Mutating a minibinder against a Salinisphaera DUF2267 protein

The target is a DUF2267 domain-containing protein from Salinisphaera, possibly just one domain of it. Its site is a largely helical surface with an adjoining loop, and the binder is a 66-residue, three-helix miniprotein.

Target: MPELGLATIDTSVQETNRWLDALMSELGTHDKQYAFQTLRAVLTTLRDRLPLDQCARFGAQLPLLIRGLYYEGFVPADVPKKYRRADEWRQAIARAGTHIGAEQAGIASRAVFRVLDRELDAGLMNKIGESLPDDIHAVVLH

Starting binder: SKIAKKIFEAISGADEDEVEAYFEKLQAPIKALDKALNAYFKDPDDPDVQEKLKERVKSLAEIFDQ

Predicted complex (target, then binder):
Amino acid sequence: MPELGLATIDTSVQETNRWLDALMSELGTHDKQYAFQTLRAVLTTLRDRLPLDQCARFGAQLPLLIRGLYYEGFVPADVPKKYRRADEWRQAIARAGTHIGAEQAGIASRAVFRVLDRELDAGLMNKIGESLPDDIHAVVLH
Amino acid sequence: SKIAKKIFEAISGADEDEVEAYFEKLQAPIKALDKALNAYFKDPDDPDVQEKLKERVKSLAEIFDQ
């Protein structure tokens, strides 16, 4: 029988709160729901742009709650998307998070990637960056 | 993990209908989790909200568990 202790559930919630607090700091906001929606928009856009093997590898390293949201609306037959330009990435972010204007999509992407770089394995994040087209990779650096 | 195996099946072209059905079945629990998280961020000290979130985390863990 699978068994989930209260500590495991509490750890998952605390981990999510830690990521969102870090993201709020990177975005310069105290609005946790804005940070949450921003995280979801960037992660689901990344999921859809990655080659499917990297999509799976990246997803497996996410904390449980964040991994659930990463797979929201996932249609594996429709991915990877094919676009290569930074403007298309920014438009995809703004479409996934309508609270984010296209002008702010670059800032949002970099903020999320700073949190990812802090929380996840450096080797994994290097491979994720190399899997993105160069123009898009340049947007998410820093 | 079961999710990773399903994605690699999609890459190989095996049983596309089963892979699509698997991810479609995940969407209701994921949407329920999203709703519970939004309520939690609005009212994190409410015990009913906390308990609902814990229920949704448990359901998600069972789906992802191998």

All structures and outcomes here come from computer prediction, and none from experiment. Each mutant is made from, and compared with, the best design so far. Residues belong to the binder unless marked as the target's.

What happens with I30V in helix 2 and L53F in helix 3?

Prediction: Affinity decreases sharply, and the model cannot place the binder reliably. Beforehand, I30 rests against target G68, Y71 and E72, and L53 against target V13. Valine might leave a gap or phenylalanine might crowd its site, but this pair cannot tell us which.

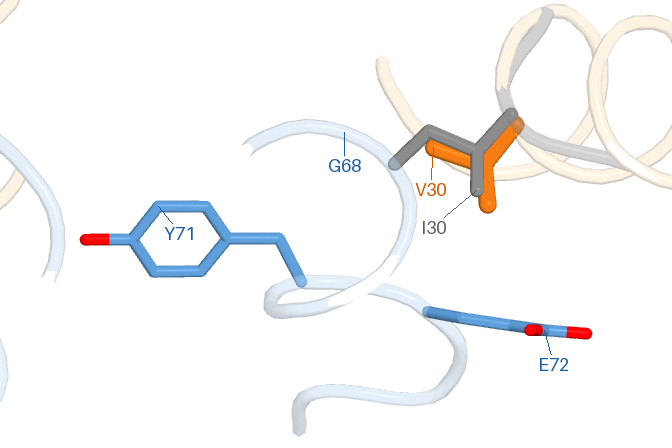
I30V overlaid on the earlier pose near target G68, Y71 and E72, with the old side chain gray, the new orange and target residues blue. Only one of the repeated predictions is pictured each time, with dashes for its possible hydrogen bonds; the text goes by what most predictions agree on, which may be fewer bonds.

How do F8E, D34I, A61I and D65F act together?

Prediction: They are expected to enhance affinity, and this mutant becomes the best design so far. D34 forms a salt bridge with target R40 but sits near the like-charged target E72. Isoleucine lies against both, plus target F36 and L69, plausibly replacing repulsion with nonpolar contact. I61 reaches target T8 and L64, E8 gives up target D53, and F65 only grazes the target. No single mutation can take the credit.

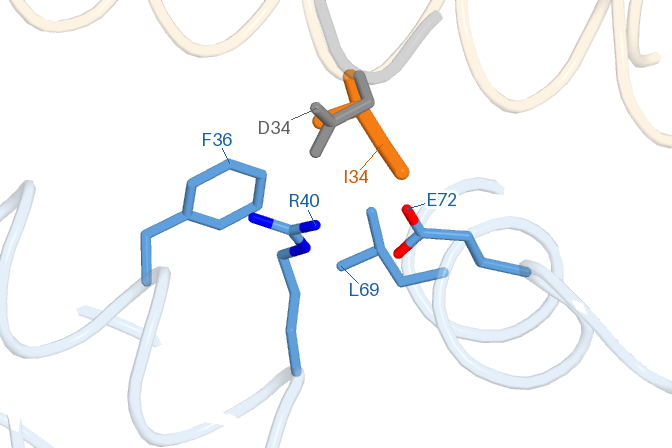
D34I among target F36, R40, L69 and E72.

What about I30V with Q50S in helix 3?

Prediction: The pair is tolerated, with no gain. V30 keeps target G68 and E72 but loses Y71, while position 50 makes no lasting contact either way. This points to L53F as the likelier problem in the first mutant, although the background has since changed.

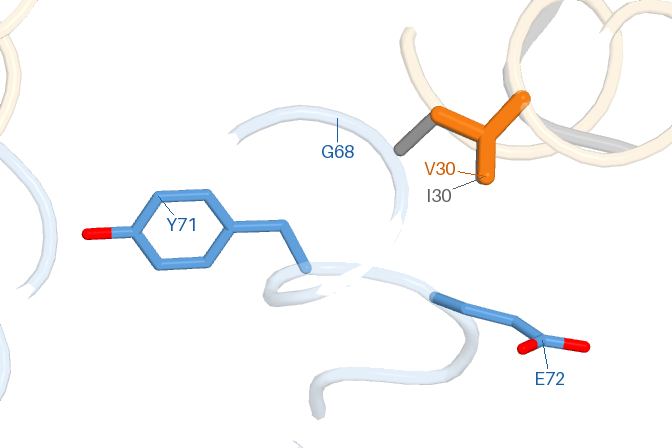
I30V beside target G68, Y71 and E72.

What follows from F23I and Q27L, both in helix 2?

Prediction: The mutant ranks far worse, with no dependable binding arrangement. F23 lies against target Y71, F74 and P76, and Q27 hydrogen-bonds to the backbone of target Y71 and G73. Leucine cannot make those bonds and isoleucine lacks the broad ring, so both may contribute.

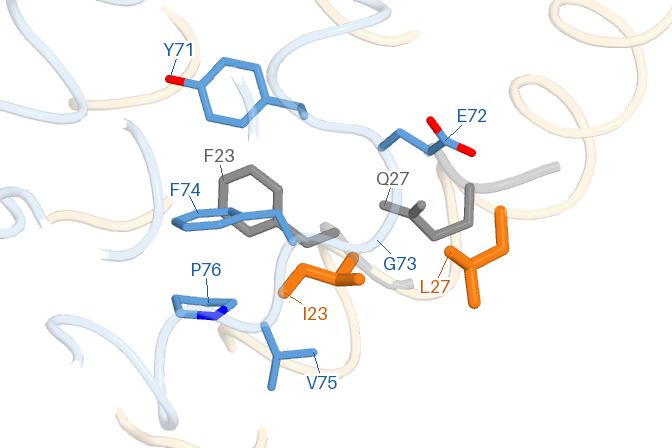
F23I and Q27L overlaid on the earlier pose along target Y71 to P76.

How does the combination N38L, K54R, V57T and F64M fare?

Prediction: Affinity stays about the same. R54 adds a salt bridge to target D10, L38 touches target Q33 and F36, and T57 keeps target I9 and L65. M64 retains target L64 but loses R67 and G68, so gains and losses may cancel.

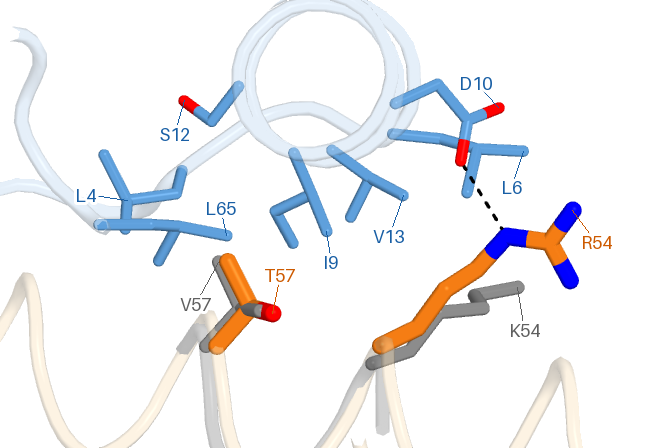
V57T and K54R near target L6, I9, D10 and L65.

What do I3L, A14E, K54R and V57I do?

Prediction: The set is advantageous and becomes the best design so far. R54 again pairs with target D10, while the larger I57 may fit more snugly against valine's partners, target I9 and L65. L3 keeps target Y71, and E14, in a loop, has no steady partner. Since K54R also appears in the previous, neutral mutant, the salt bridge may not be the whole explanation.

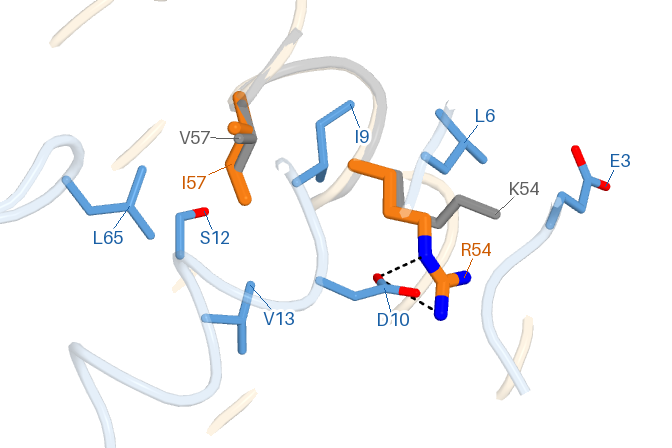
V57I and K54R near target I9, D10, V13 and L65.

What is the effect of A10S, I11T, F23I and K42M?

Prediction: They are expected to reduce affinity. T11 loses isoleucine's contacts with target L52 and D53, and I23 holds target F74 and P76 but no longer Y71. Positions 10 and 42 give up only glancing contacts. Reduced nonpolar coverage at 11 and 23 is a reasonable explanation.

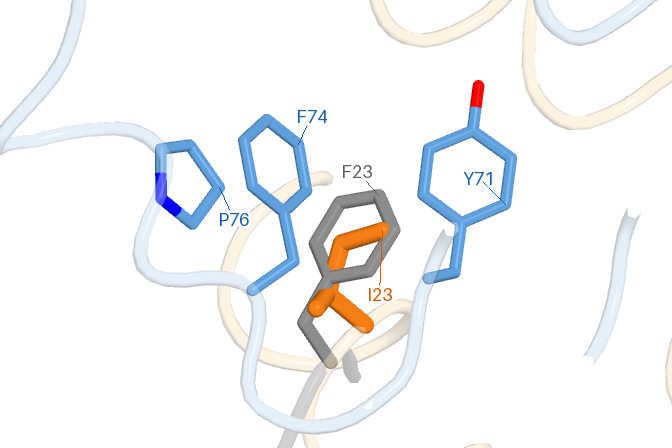
F23I facing target Y71, F74 and P76.

How does the binder respond to F23W, N38T, F41R and L53V?

Prediction: The set is severely damaging, leaving no trustworthy model of the complex. F41 ordinarily nestles among target L20, K32 and F36, where a charged arginine probably fits poorly. Tryptophan may also be too bulky at 23, and the smaller changes cannot be ruled out.

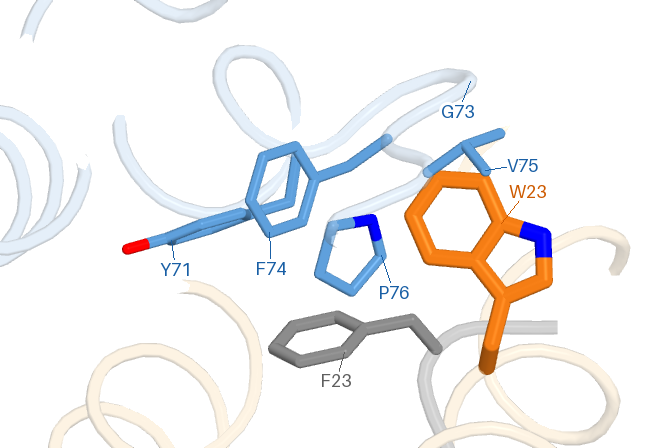
F23W overlaid on the earlier pose near target Y71, F74 and P76.

What comes of V19S, F23Y, L33I and I57L?

Prediction: Affinity falls steeply. S19 mostly lets go of target P76, yet Y23 keeps phenylalanine's three partners, I33 keeps target L65, and L57 even adds target L64. The contacts do not account for so large a drop.

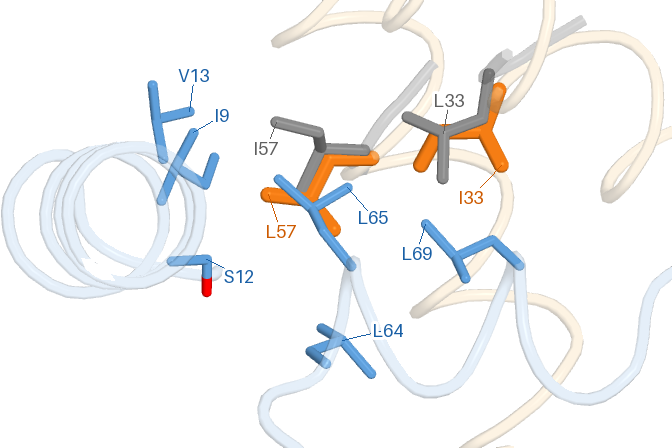
I57L and L33I near target I9, L64, L65 and L69.

Where do I11L, L37V, L60M and F64W lead?

Prediction: This mutant ranks much worse. The shorter V37 trades target L69 for L65, the bulkier W64 trades target G68 for R67, and L11 loses target D53. Position 60 remains marginal. These size changes may disturb the fit along the target helix carrying G68 and L69.

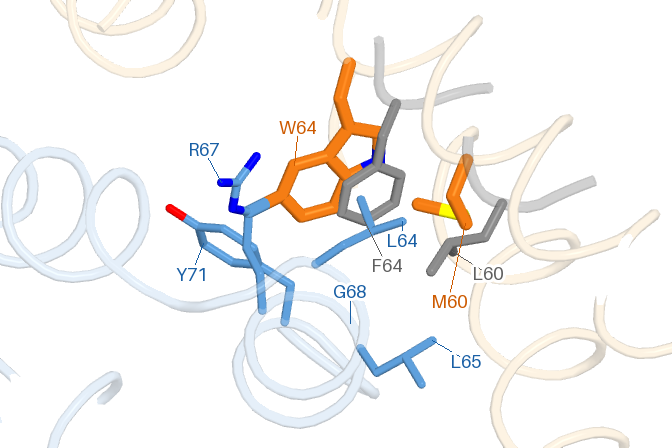
F64W and L60M near target L64, R67, G68 and Y71.

What results from F23M, I34M, K42F and R54Q?

Prediction: Affinity decreases greatly. M34 loses target R40 while gaining G68, Q54 loses the salt bridge to target D10, and F42 settles against target Q33. M23 keeps its partners, but a flexible chain may cover them less well than a ring.

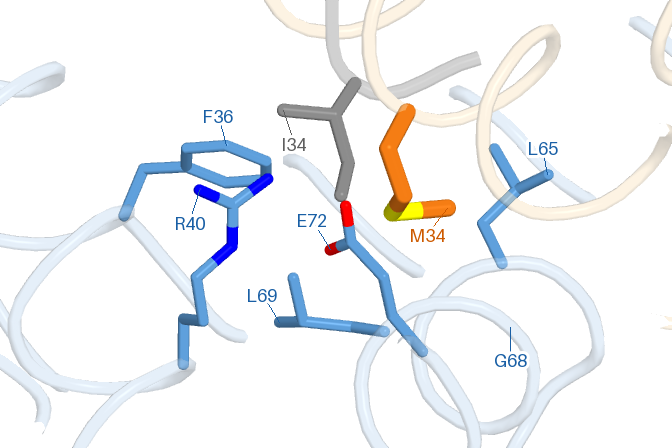
I34M near target R40, G68, L69 and E72.

How do E20R in helix 2 and R54L in helix 3 compare?

Prediction: Affinity is essentially unchanged. R20 abandons target P76 and the hydrogen bond to the backbone of target A77. L54 gives up the salt bridge but lies against target L6 and I9. Both polar links therefore seem dispensable, perhaps because leucine's nonpolar contact compensates.

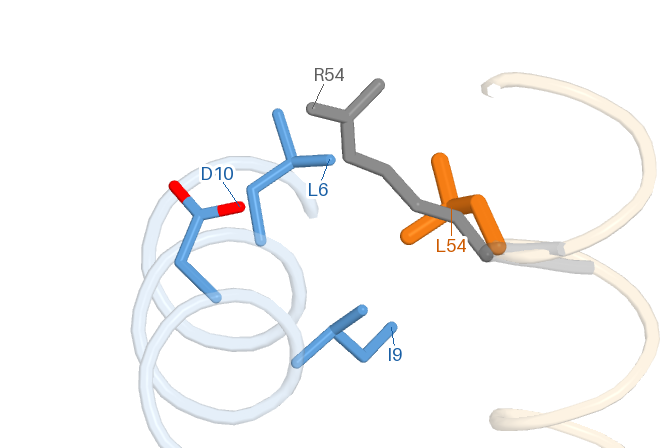
R54L beside target L6, I9 and D10.

What happens with A10M, Q27Y, I34D and Y40H?

Prediction: They are highly damaging, and the binder's placement becomes uncertain. The mutations remove glutamine's bonds to the target backbone, return a negative charge beside target E72, and replace the tyrosine that touches target V13 and hydrogen-bonds to target N17. Any of these could matter, as could the added bulk at 10.

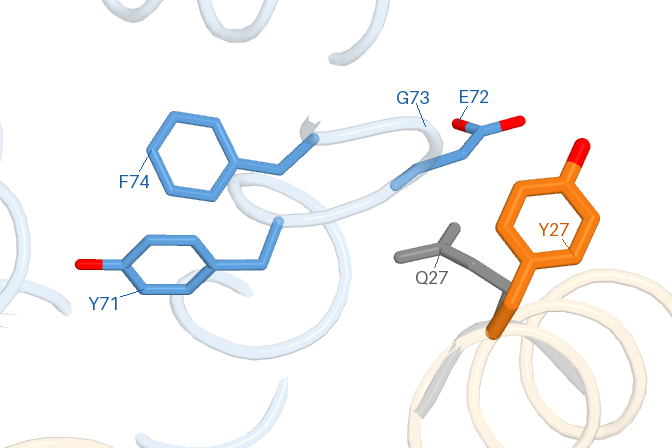
Q27Y overlaid on the earlier pose near target Y71 to F74.

What do the neighboring mutations V19F and E20Y do?

Prediction: They are expected to reduce affinity. F19 adds target L52 to its contact with target P76, and Y20 leans on target P76 and A77 without glutamate's hydrogen bond. Losing that bond is tolerated with E20R, so crowding by the rings is a likelier cause.

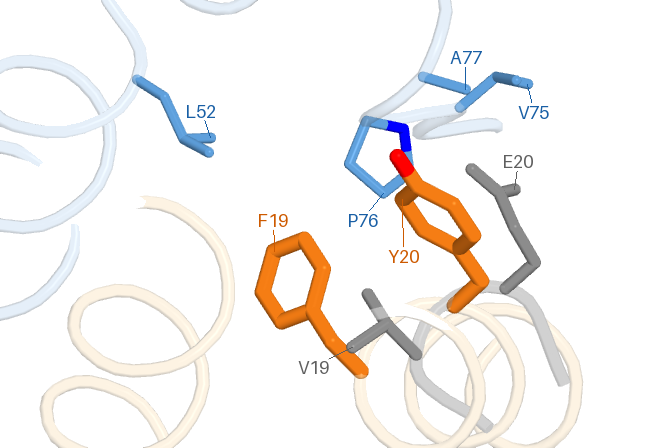
E20Y and V19F near target L52, P76 and A77.

How does a mutant with L3K, I11Q, F41Y and L60E rank?

Prediction: It ranks far worse. K3 leaves target Y71 and approaches the like-charged target R67, Q11 loses target L52, and E60 puts a charge where leucine skirts target L64 and L65. Y41 gains a hydrogen bond to target N17, but polar groups near these nonpolar patches probably cost more than that bond returns.

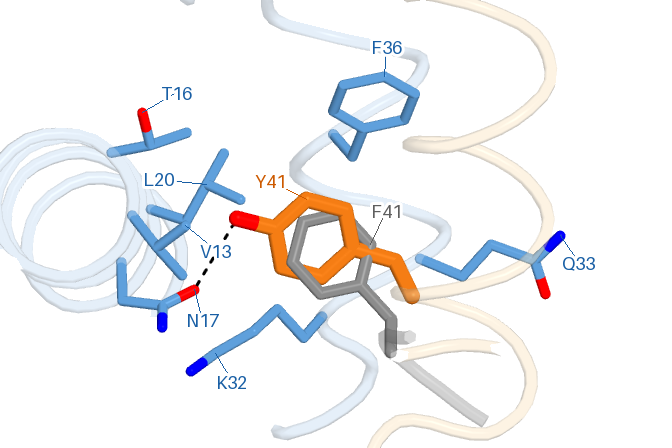
F41Y among target N17, L20, K32 and F36.

What is the outcome of N38I, K42D, I57T and I61A?

Prediction: The set is tolerated, without improvement. I38 preserves the backbone hydrogen bond to target Q33, and D42 adds its own bond to that residue. T57 still meets target I9 and L65, and A61 still meets target L64, which suggests these positions accept smaller side chains.

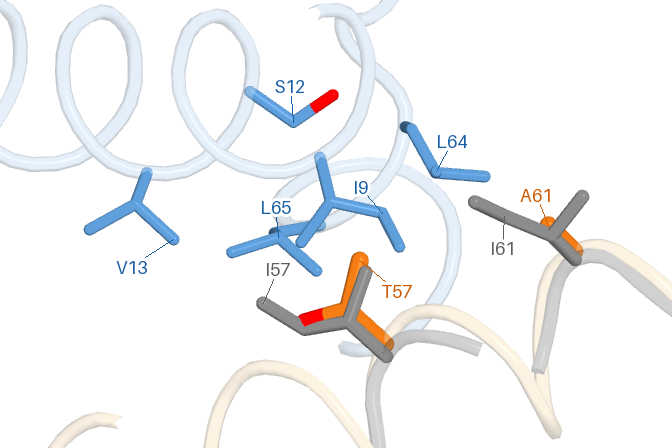
I57T and I61A near target I9, L64 and L65.

What about I11L, E20K, I61A and F65D?

Prediction: Affinity holds roughly level. L11 keeps target L52 and D53, and A61 keeps target L64, while K20 and D65 lose their contacts. I11L thus seems an unlikely cause of the large drop seen when it accompanies L37V, L60M and F64W.

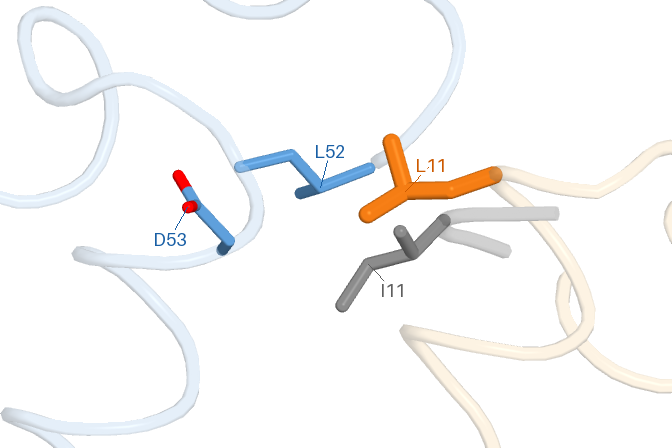
I11L against target L52 and D53.

How do K6A in helix 1 and F64M in helix 3 fare?

Prediction: Affinity increases, making this the best design so far. Position 6 has no steady target contact either way, though alanine may favor the helix. M64 keeps target G68 and Y71, and its flexibility may ease the fit, as L33 gains target L69 and I61 gains target L4. F64M also appears in a neutral mutant, so the credit remains uncertain.

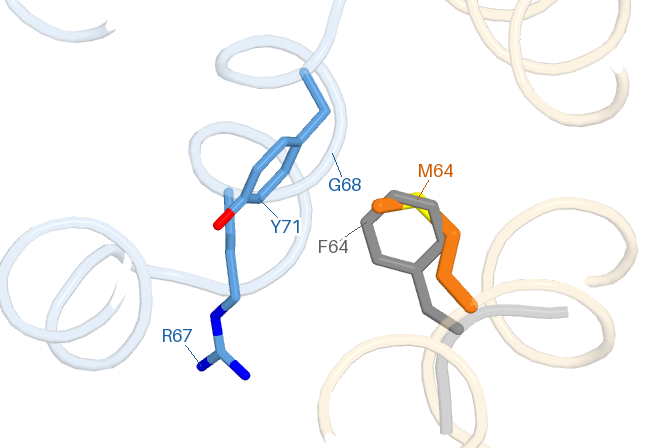
F64M beside target R67, G68 and Y71.

What follows from E20R, Q27N, D45N and Q66N?

Prediction: The mutant ranks about the same and is not kept. The shorter N27 still bonds to the backbone of target G73, though not Y71, so one bond may suffice. N66 loosens its contact with target M1, and positions 20 and 45 have little or none to lose.

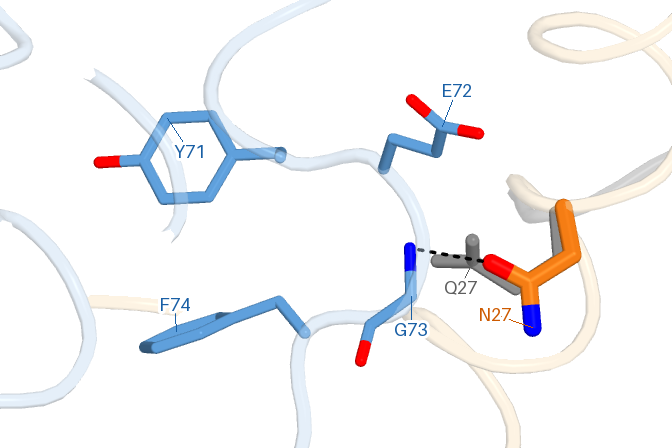
Q27N near target Y71, E72, G73 and F74.

The best design overall carries I3L, K6A, F8E, A14E, D34I, K54R, V57I, A61I, F64M and D65F. It ranks far better than the start, and its predicted interface is confident.

Final binder: SKLAKAIEEAISGEDEDEVEAYFEKLQAPIKALIKALNAYFKDPDDPDVQEKLRERIKSLIEIMFQ

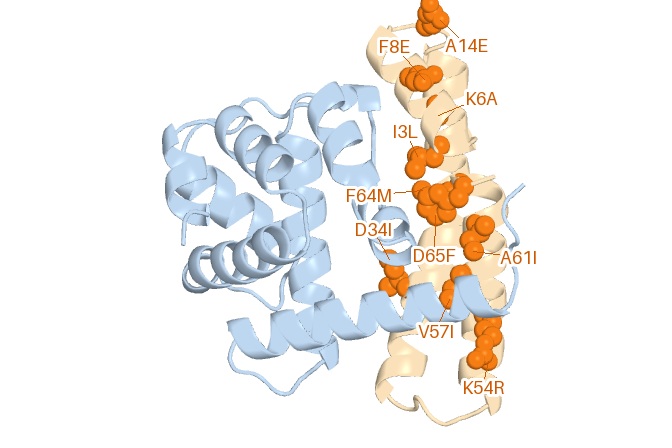
The final complex, with the target pale blue, the binder pale orange and side chains that differ from the start as orange spheres.

For this target, the predictions favor a largely nonpolar face centered on helix 2: F23 against target Y71, F74 and P76, isoleucine at 34 across target R40, L69 and E72, L37 against target F36 and L69, and F41 among target L20, K32 and F36. Polar support comes from an amide at 27 bonding to the target backbone and Y40 bonding to target N17. On the flanks, they favor aliphatic residues at 3, 7 and 11, leucine at 53, isoleucine at 57 and methionine at 64. Arginine or leucine serves at 54, and positions 38, 61 and 65 accept some variety.

Since mutations come in groups, the warnings are inferences. The predictions argue against replacing F23, removing the amide at 27, putting polar side chains at 11, adding a charge at 3, 41 or 60, restoring aspartate at 34, and introducing bulky rings at 19, 20 or 53.